# Side-chain changes in a minibinder against a bacterial MaoC-like domain

A binder for this bacterial MaoC-like domain-containing protein has to cover a chemically mixed surface. The site joins the edge of a β-strand to neighbouring helices, with nonpolar side chains lying close to charged ones. Burying the former favours association, while burying a charge or backbone carbonyl without a partner is costly.

Target sequence: MQAQLKPSSKHVDFDTIMKYAAVTNDYNPIHVDKEFAARSPMGGIIAHGTMSVALIWQALRNTLGLEALNRVHLEIRFVQPVRIDDDVTGGGELRAASSPPVYDVWVRNAKGQTVIAGTAMVKAEGKAV

Starting minibinder, 92 residues: MREFGIERRRRGGRPVVEQFLRRRDTGEERVLFRDDEEAARARLEALLRSDDPDLRFAALFFLSAYGFRFPFGDEEAREELLRAAEEARARQ

Predicted starting complex, target first:
Amino acid sequence: MQAQLKPSSKHVDFDTIMKYAAVTNDYNPIHVDKEFAARSPMGGIIAHGTMSVALIWQALRNTLGLEALNRVHLEIRFVQPVRIDDDVTGGGELRAASSPPVYDVWVRNAKGQTVIAGTAMVKAEGKAV
Amino acid sequence: MREFGIERRRRGGRPVVEQFLRRRDTGEERVLFRDDEEAARARLEALLRSDDPDLRFAALFFLSAYGFRFPFGDEEAREELLRAAEEARARQ
Repeated sequence: MQAQLKPSSKHVDFDTIMKYAAVTNDYNPIHVDKEFAARSPMGGIIAHGTMSVALIWQALRNTLGLEALNRVHLEIRFVQPVRIDDDVTGGGELRAASSPPVYDVWVRNAKGQTVIAGTAMVKAEGKAV
Repeated sequence: MREFGIERRRRGGRPVVEQFLRRRDTGEERVLFRDDEEAARARLEALLRSDDPDLRFAALFFLSAYGFRFPFGDEEAREELLRAAEEARARQ
């Protein structure tokens, strides 16, 4: 089991957010309506929380392969939103001596702020969700 | 922390797909996303043909996570999933 996940990064712009809206069919105006978002308490567009979760899944896929994703139990906490022009990276580190293996996982922006913190437990091969 | 889940479910007898957070100690859930199951499947299947490899990965991932069969059957869907994963790795 690799000690560090191969990271997955994304530069978030409005086009990226609109593409993810299409994936999720989530067109909440806080994500897609610049004028609405500017007047909101967020002060501007924020990305879908599930887009940030996808970076963790991509890092797990990069490291463990696509089949292994069926054996992952993910627990997370959203810490802060992702905004237009953020660069965000999903990564993780294997918790020492864990059995079954557990990664401490995260999504962080370029300022080093945490977007998501969590754990990914990887079940043994041959066990399904 | 809360469990992140991706499931097909029934709400009021209607088939839906959901992404949610669930407290381990209470079972209390916060639904992050819900959509009609058939509509979600159709949208994700269309995205398998996207020119954007990130969208193809997302579509394959969510189709698999929700437990949908791929339009090509199980063997073809497995090959398509593996091909998409290899293509995505080559871009990183």

All structures here are computer models, and all effects on binding are predicted from them rather than measured. Each variant is compared with the parent sequence, the best design so far. Changed residues always belong to the binder.

## The strand edge and the flanking helices

Changing Arg24 to Val and Arg43 to Val is expected to hurt binding. In the parent, Arg24 reaches from a loop to form a salt bridge with target Glu75, and Arg43, in helix 1, hydrogen-bonds to the backbone of target Ala22 and Val23. Valine can do neither, and the variant has no reliable modelled placement.

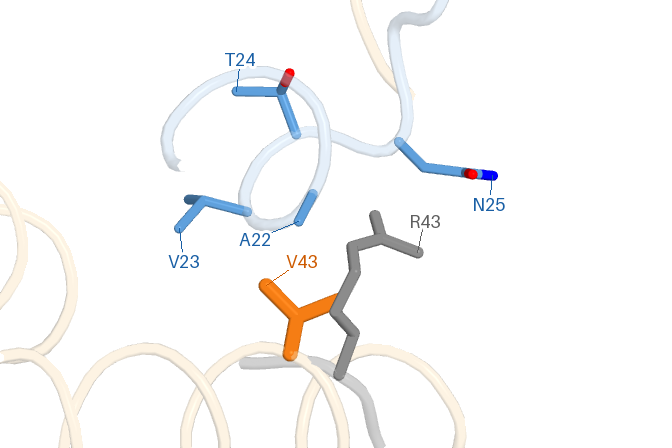
Arg43 to Val beside target Ala22, Val23 and Asn25, with the old side chain gray, the new one orange and target residues blue. Dashes in these pictures mark polar contacts in a single prediction; the text follows the consensus of the predictions, so the two can differ.

Arg2 to Glu with Ser64 to Tyr leaves predicted binding about the same. Position 2, in strand 1, pairs with target Ile76 through its backbone, which probably explains why it tolerates a charge reversal. In helix 2, Ser64 only grazes target Asn70, whereas tyrosine packs against it and forms a hydrogen bond. With no net gain, the parent is kept.

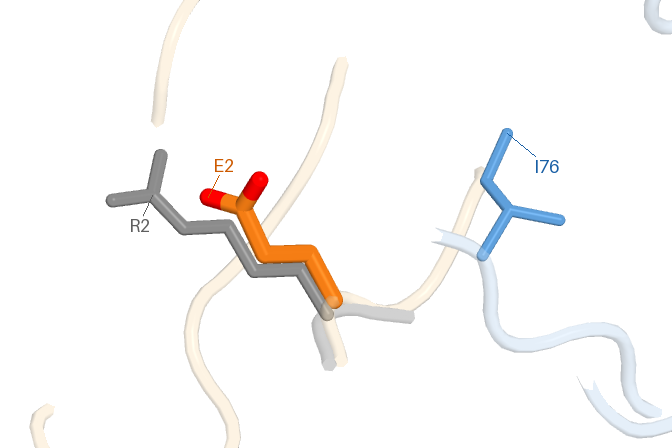
Arg2 to Glu beside target Ile76.

Asp52 to Glu with Phe61 to Lys gives a predicted loss. The parent's loop residue Asp52 forms a salt bridge with target Lys19, and Phe61, in helix 2, rests on target Trp57 and Leu69. Glutamate keeps the charge at greater length, while lysine replaces a ring with a positive charge near target Lys10 and Arg61. Either could contribute, but the modelled complex is too uncertain to tell.

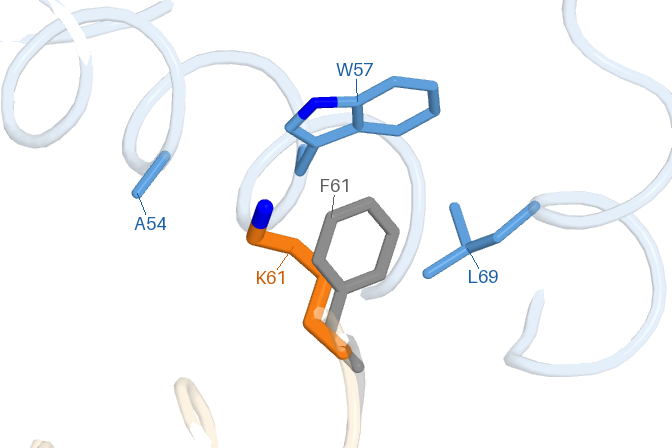
Phe61 to Lys near target Ala54, Trp57 and Leu69.

Together, Gln19 to Ala, Ser64 to Asp and Tyr66 to Phe are predicted to weaken binding. Alanine shortens a strand 2 side chain that packs on target Thr50. The two helix 2 positions contribute little in the parent: Ser64 brushes target Asn70, and Tyr66 has no consistent partner. No dependable arrangement emerges to distinguish the three effects.

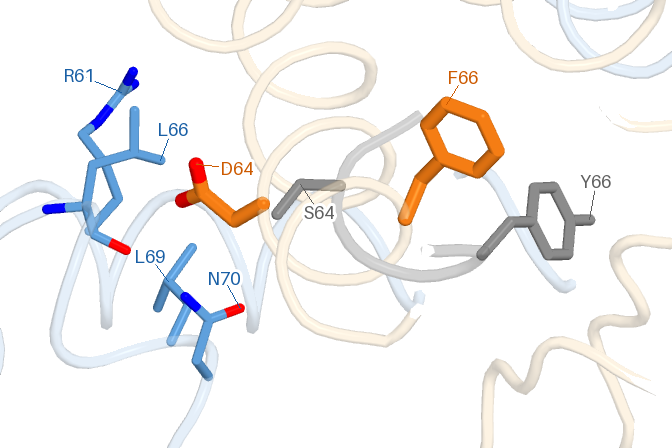
Ser64 to Asp and Tyr66 to Phe, laid onto the parent's pose near target Arg61, Leu66, Leu69 and Asn70.

Asp52 to Tyr with Phe62 to Tyr is expected to hurt, and the binder's position becomes uncertain. The first change removes the charge that pairs with target Lys19. The second adds a hydroxyl to a helix 2 ring at the margin of target Tyr20, where it might be buried without a partner.

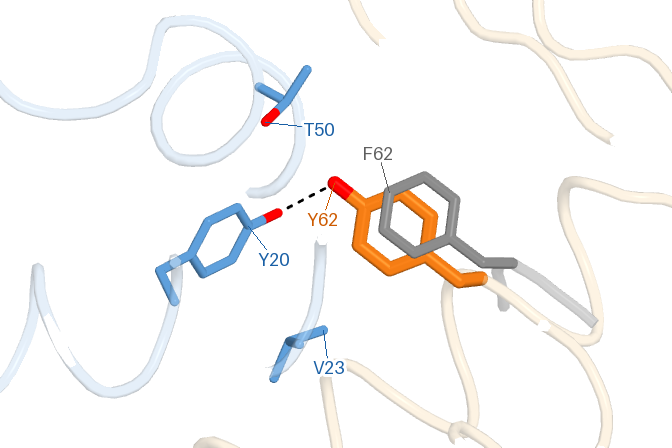
Phe62 to Tyr near target Tyr20, Val23 and Thr50.

## The amino terminus, the sheet and helix 1

A predicted loss follows from Met1 to Arg, Arg2 to Ile and Gln19 to Leu. The parent's Met1 lies against target Glu75, Ile76, Ala117 and Gly118, a partly nonpolar niche that may suit arginine poorly. Isoleucine could in principle keep the backbone bond to target Ile76, and leucine could still meet target Thr50, but the model is too unsettled to confirm either.

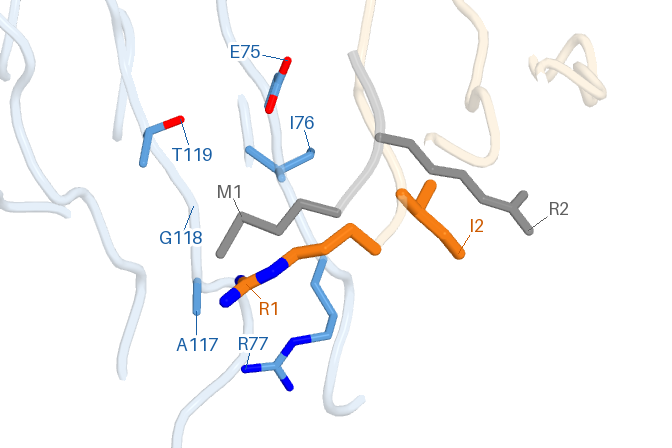
Met1 to Arg and Arg2 to Ile near target Glu75, Ile76, Ala117 and Gly118.

Leu21 to Gly with Asp52 to His is predicted to weaken binding and yields no trustworthy complex. Leu21, in strand 2, covers target Ile76 and Phe78. Glycine removes that cover and tends to destabilize strands, while histidine gives up the negative charge facing target Lys19.

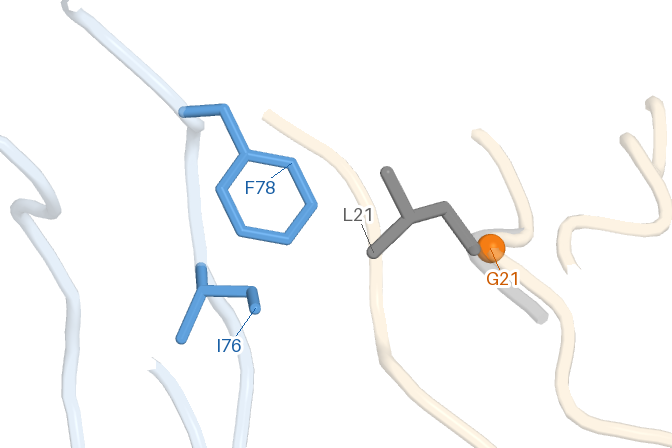
Leu21 to Gly, laid onto the parent's pose beside target Ile76 and Phe78.

The combination of Arg24 to Ala, Phe33 to Pro and Leu81 to Lys is expected to hurt. It alters the residues that bridge to target Glu75, pack from strand 3 on target Thr24 and Asp26, and pack from helix 3 on target Leu66. Proline also lacks a backbone NH for strand pairing, so the failure to dock convincingly may partly reflect a disturbed fold.

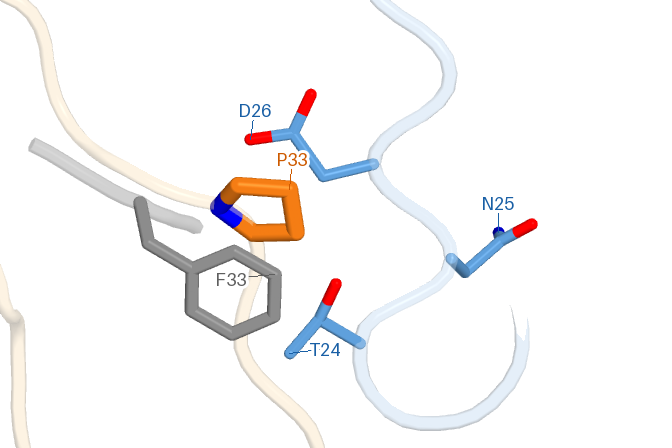
Phe33 to Pro near target Thr24, Asn25 and Asp26.

Arg24 to Asn, Arg43 to His and Gln92 to Tyr amount to a predicted loss, with no well-defined binding mode. Asparagine cannot form a salt bridge with target Glu75, and histidine may be too short to reach the backbone of target Ala22 and Val23. The terminal Gln92 has no lasting target contact to lose.

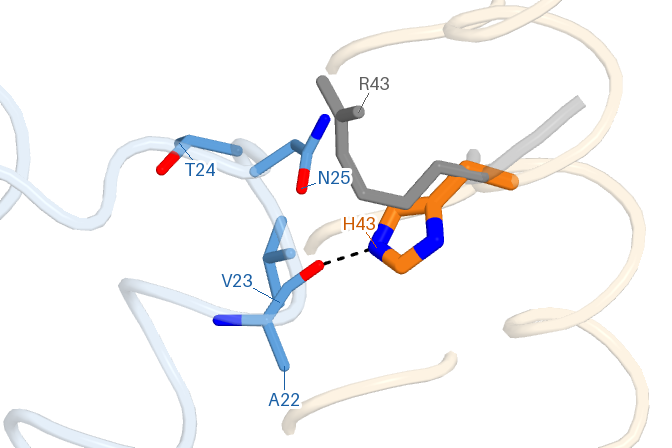
Arg43 to His near target Ala22, Val23 and Asn25.

Arg43 to Ser with Ala88 to Asp is predicted to weaken binding, leaving the placement unresolved. Ala88, in helix 3, makes no regular contact with the target. Serine is the likelier cause, since it has far less reach than arginine toward the carbonyls of target Ala22 and Val23.

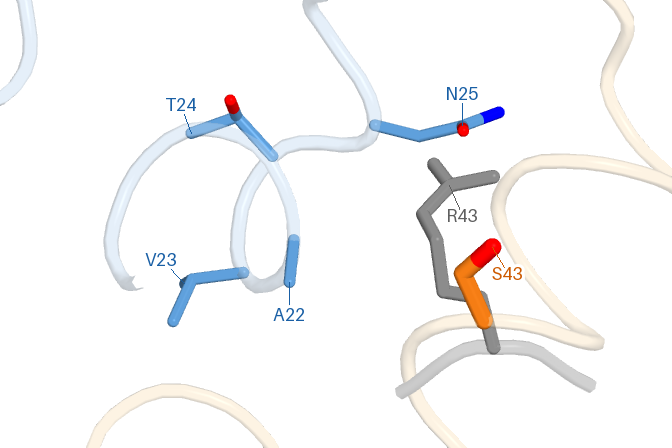
Arg43 to Ser near target Ala22, Val23 and Asn25.

Changing Glu3 to Pro, Leu44 to Ala and Asp52 to Glu is expected to hurt. Glu3 packs on target His73 and sits between the two binder residues that pair with the target strand, so proline may distort that pairing. Leu44, in helix 1, only skims target Val23, and position 52 keeps a charge suited to target Lys19. The new contacts cannot be assigned reliably.

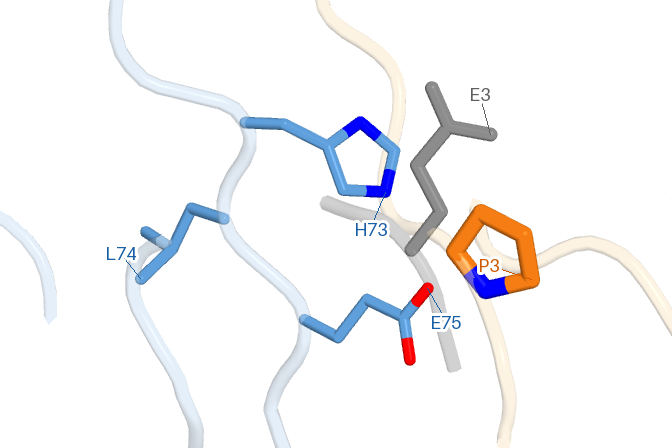
Glu3 to Pro, laid onto the parent's pose beside target His73, Leu74 and Glu75.

Arg43 to Leu with Arg89 to Lys produces a predicted loss and no credible docked structure. The helix 3 change is conservative and involves no stable target contact. Leucine offers no side-chain donor to the backbone of target Ala22 and Val23. All four replacements of Arg43 thus fare poorly, which suggests that its long donor matters, although none is tested alone.

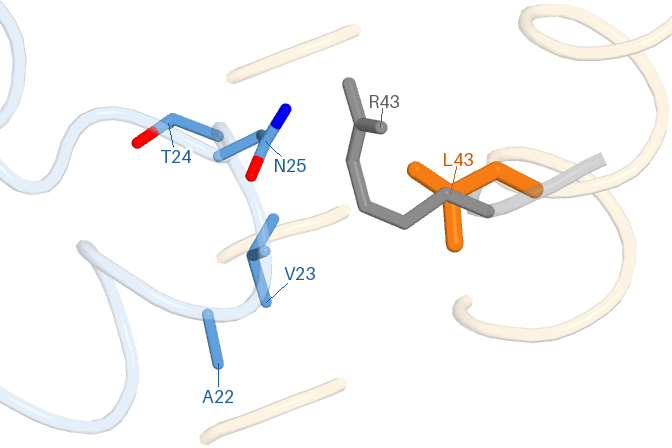
Arg43 to Leu near target Ala22, Val23 and Asn25.

Phe4 to Met, Arg24 to Ala and Leu32 to Ile are jointly predicted to weaken binding. Phe4, in strand 1, packs on target Val53, Leu74 and Ile76, and Leu32, in strand 3, meets target Phe78. Their replacements stay nonpolar but differ in shape, and the salt bridge to target Glu75 is also removed. Poorer fit is plausible, though the geometry remains in doubt.

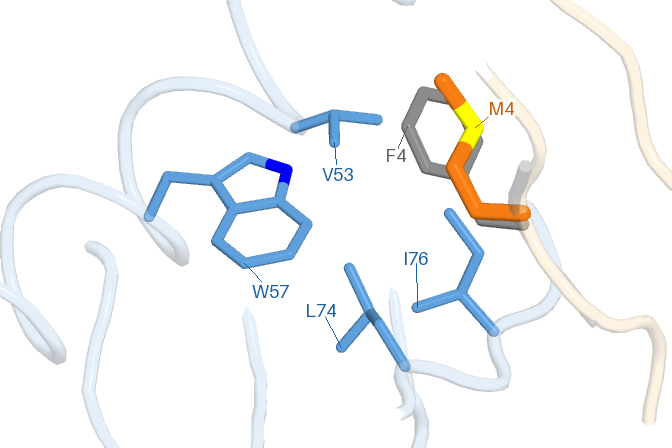
Phe4 to Met among target Val53, Trp57, Leu74 and Ile76.

Glu3 to Gln, Arg24 to Asn and Ala88 to Ile make little predicted difference. Glutamine still packs on target His73, asparagine replaces the salt bridge to target Glu75 with a hydrogen bond, and isoleucine gains a faint contact with target Gln58. A neutral donor therefore appears adequate at position 24, adding to the suspicion on His43 in the earlier Asn24 variant. The parent stays unchanged.

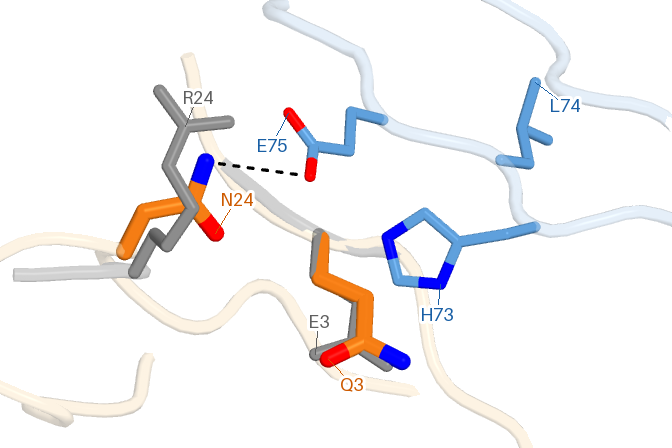
Glu3 to Gln and Arg24 to Asn beside target His73, Leu74 and Glu75.

Met1 to Trp, Leu21 to Phe and Asp35 to Glu are expected to hurt, and the model finds no settled fit. All three enlarge contacting residues. The rings may crowd the niche by target Ala117 and Gly118 and the patch at target Ile76 and Phe78, while a longer acid in strand 3 may misplace the hydrogen bond to target Asn25.

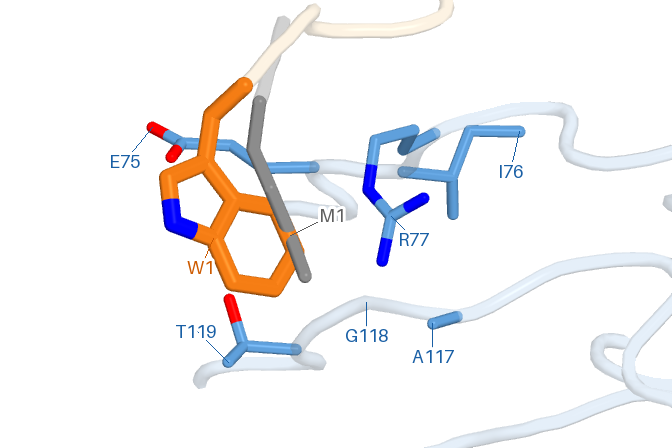
Met1 to Trp near target Glu75, Ile76, Ala117 and Gly118.

## Helix 2 and strand 1

Glu3 to Leu, Phe61 to Glu and Tyr66 to Phe give a large predicted gain. The binder shifts, and position 61 exchanges packing on target Trp57 and Leu69 for a salt bridge with target Lys10. Binder Phe62 now packs on target Tyr20 and Thr24. Leu3 trades contact with target His73 for a light touch on target Leu74 and Glu75, and Phe66 remains without a consistent partner.

The shift has costs. Binder Asp54 loses target Lys10 and approaches the like-charged target Asp15, while binder Asp35 and Phe57 lose target Asn25 and Gln58, respectively. The new salt bridge is a plausible source of the gain and fits the poor result with lysine at position 61, but no change is isolated. This variant becomes the parent sequence.

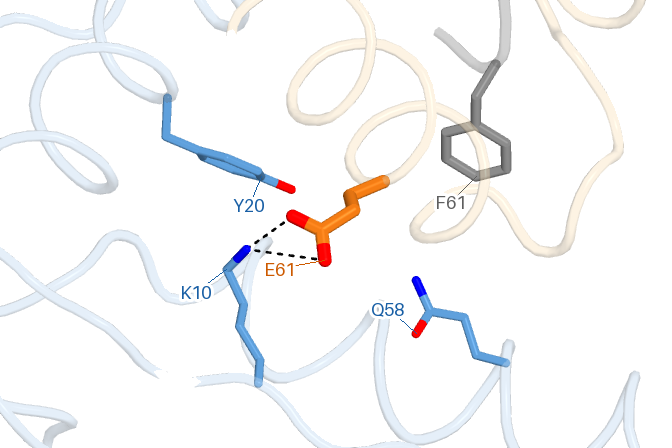
Phe61 to Glu near target Lys10, Tyr20 and Gln58, with the old binder laid onto the new pose.

Arg2 to Asn, Phe4 to Asn and Asp52 to Trp are predicted to weaken binding greatly. Both backbone pairings survive, and the asparagines even add hydrogen bonds, from position 2 to the backbone of target Ile76 and from position 4 to target Trp57. However, a small amide replaces the ring that packed on target Val53, Trp57 and Leu74, and Trp52 loses the salt bridge to target Lys19 without finding another partner. Binder Met1 and Ser64 also lose contacts with target Ala117 and Gln58. The added bonds apparently cannot offset these losses, and the parent is retained.

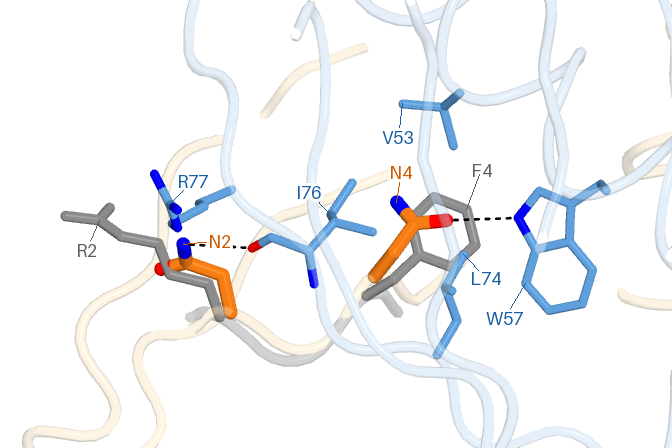
Phe4 to Asn and Arg2 to Asn near target Val53, Trp57, Leu74 and Ile76.

Ala40 to Phe with Ser64 to Asp is expected to help. Position 40, in helix 1, goes from no regular contact to a slight one with target Val23. Position 64 gives up a hydrogen bond to target Gln58 for a salt bridge and a backbone hydrogen bond with target Arg61, which probably contribute more. Asp64 and Phe66 also appeared in an earlier predicted loss, so that result may reflect Ala19 or the different parent. Both new changes enter the parent sequence.

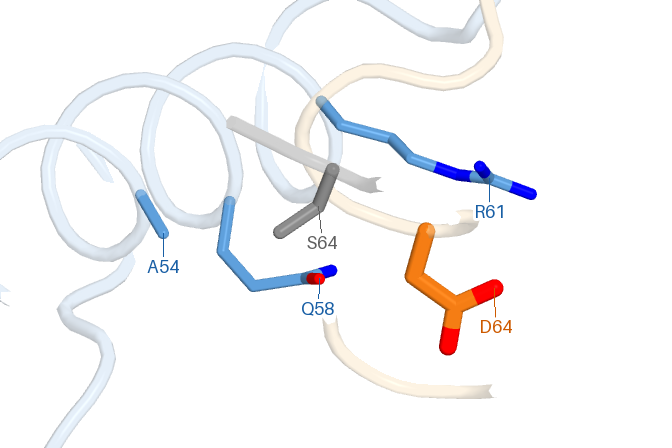
Ser64 to Asp near target Ala54, Gln58 and Arg61.

Arg2 to Tyr, Leu3 to Tyr and Ala58 to Val result in a predicted loss. Tyr2 keeps the backbone bond and adds packing on target Arg77, while Tyr3 rests on target His73, as Leu3 does in this parent. In helix 2, Val58 extends alanine's contact with target Lys19 to target Tyr20 and Val23. Binder Gln19 gains a hydrogen bond to target Thr50, but binder Met1, Phe4 and Leu32 lose packing on target Ala117, Ile76 and Thr50, respectively. The extra bulk may displace these contacts, and the changes are dropped.

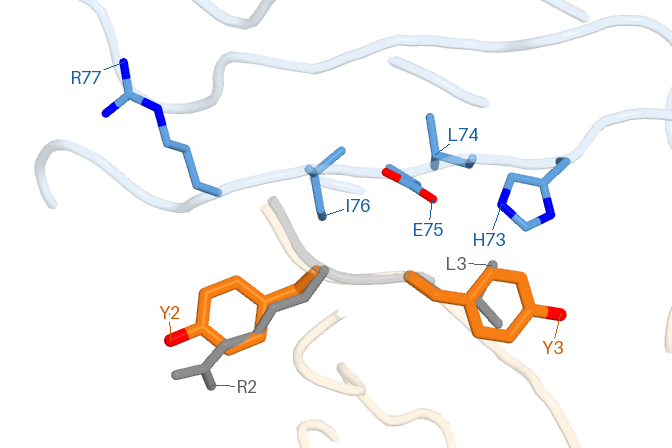
Arg2 to Tyr and Leu3 to Tyr beside target His73, Ile76 and Arg77.

## The interface as a whole

The best design carries Glu3 to Leu, Ala40 to Phe, Phe61 to Glu, Ser64 to Asp and Tyr66 to Phe. It is predicted to bind far better than the starting design, and its interface is modelled with confidence.

Final sequence: MRLFGIERRRRGGRPVVEQFLRRRDTGEERVLFRDDEEAFRARLEALLRSDDPDLRFAALEFLDAFGFRFPFGDEEAREELLRAAEEARARQ

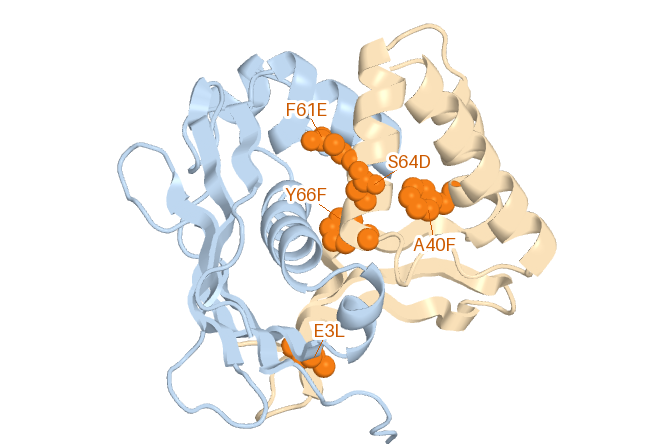
The final complex, with the target pale blue, the binder pale orange and side chains that differ from the start as orange spheres.

The predictions favor a binder strand whose positions 2 and 4 pair with the backbone of target Ile76 and Leu74. Nonpolar side chains surround this pairing: Met1 by target Ala117 and Gly118, Phe4 on target Val53, Trp57, Leu74 and Ile76, and Leu21 and Leu32 on target Phe78. In the final model, binder Phe62 covers target Tyr20, Val23 and Thr24, and binder Phe66 packs on target Thr50, Val53, Ala54 and Trp57.

The favored polar groups are acids at binder positions 61 and 64, facing target Lys10 and Arg61, arginine at 43 for the backbone of target Ala22 and Val23, and a donor at 24 for target Glu75. Binder Asp52 is also worth keeping, since every variant replacing it is a predicted loss, although its salt bridge is not among the final contacts.

Because the changes come in groups, the cautions are inferences. The predictions argue against proline or glycine in the contacting strands, a positive charge at position 61, a small polar residue at 4, and added bulk where packing is already close.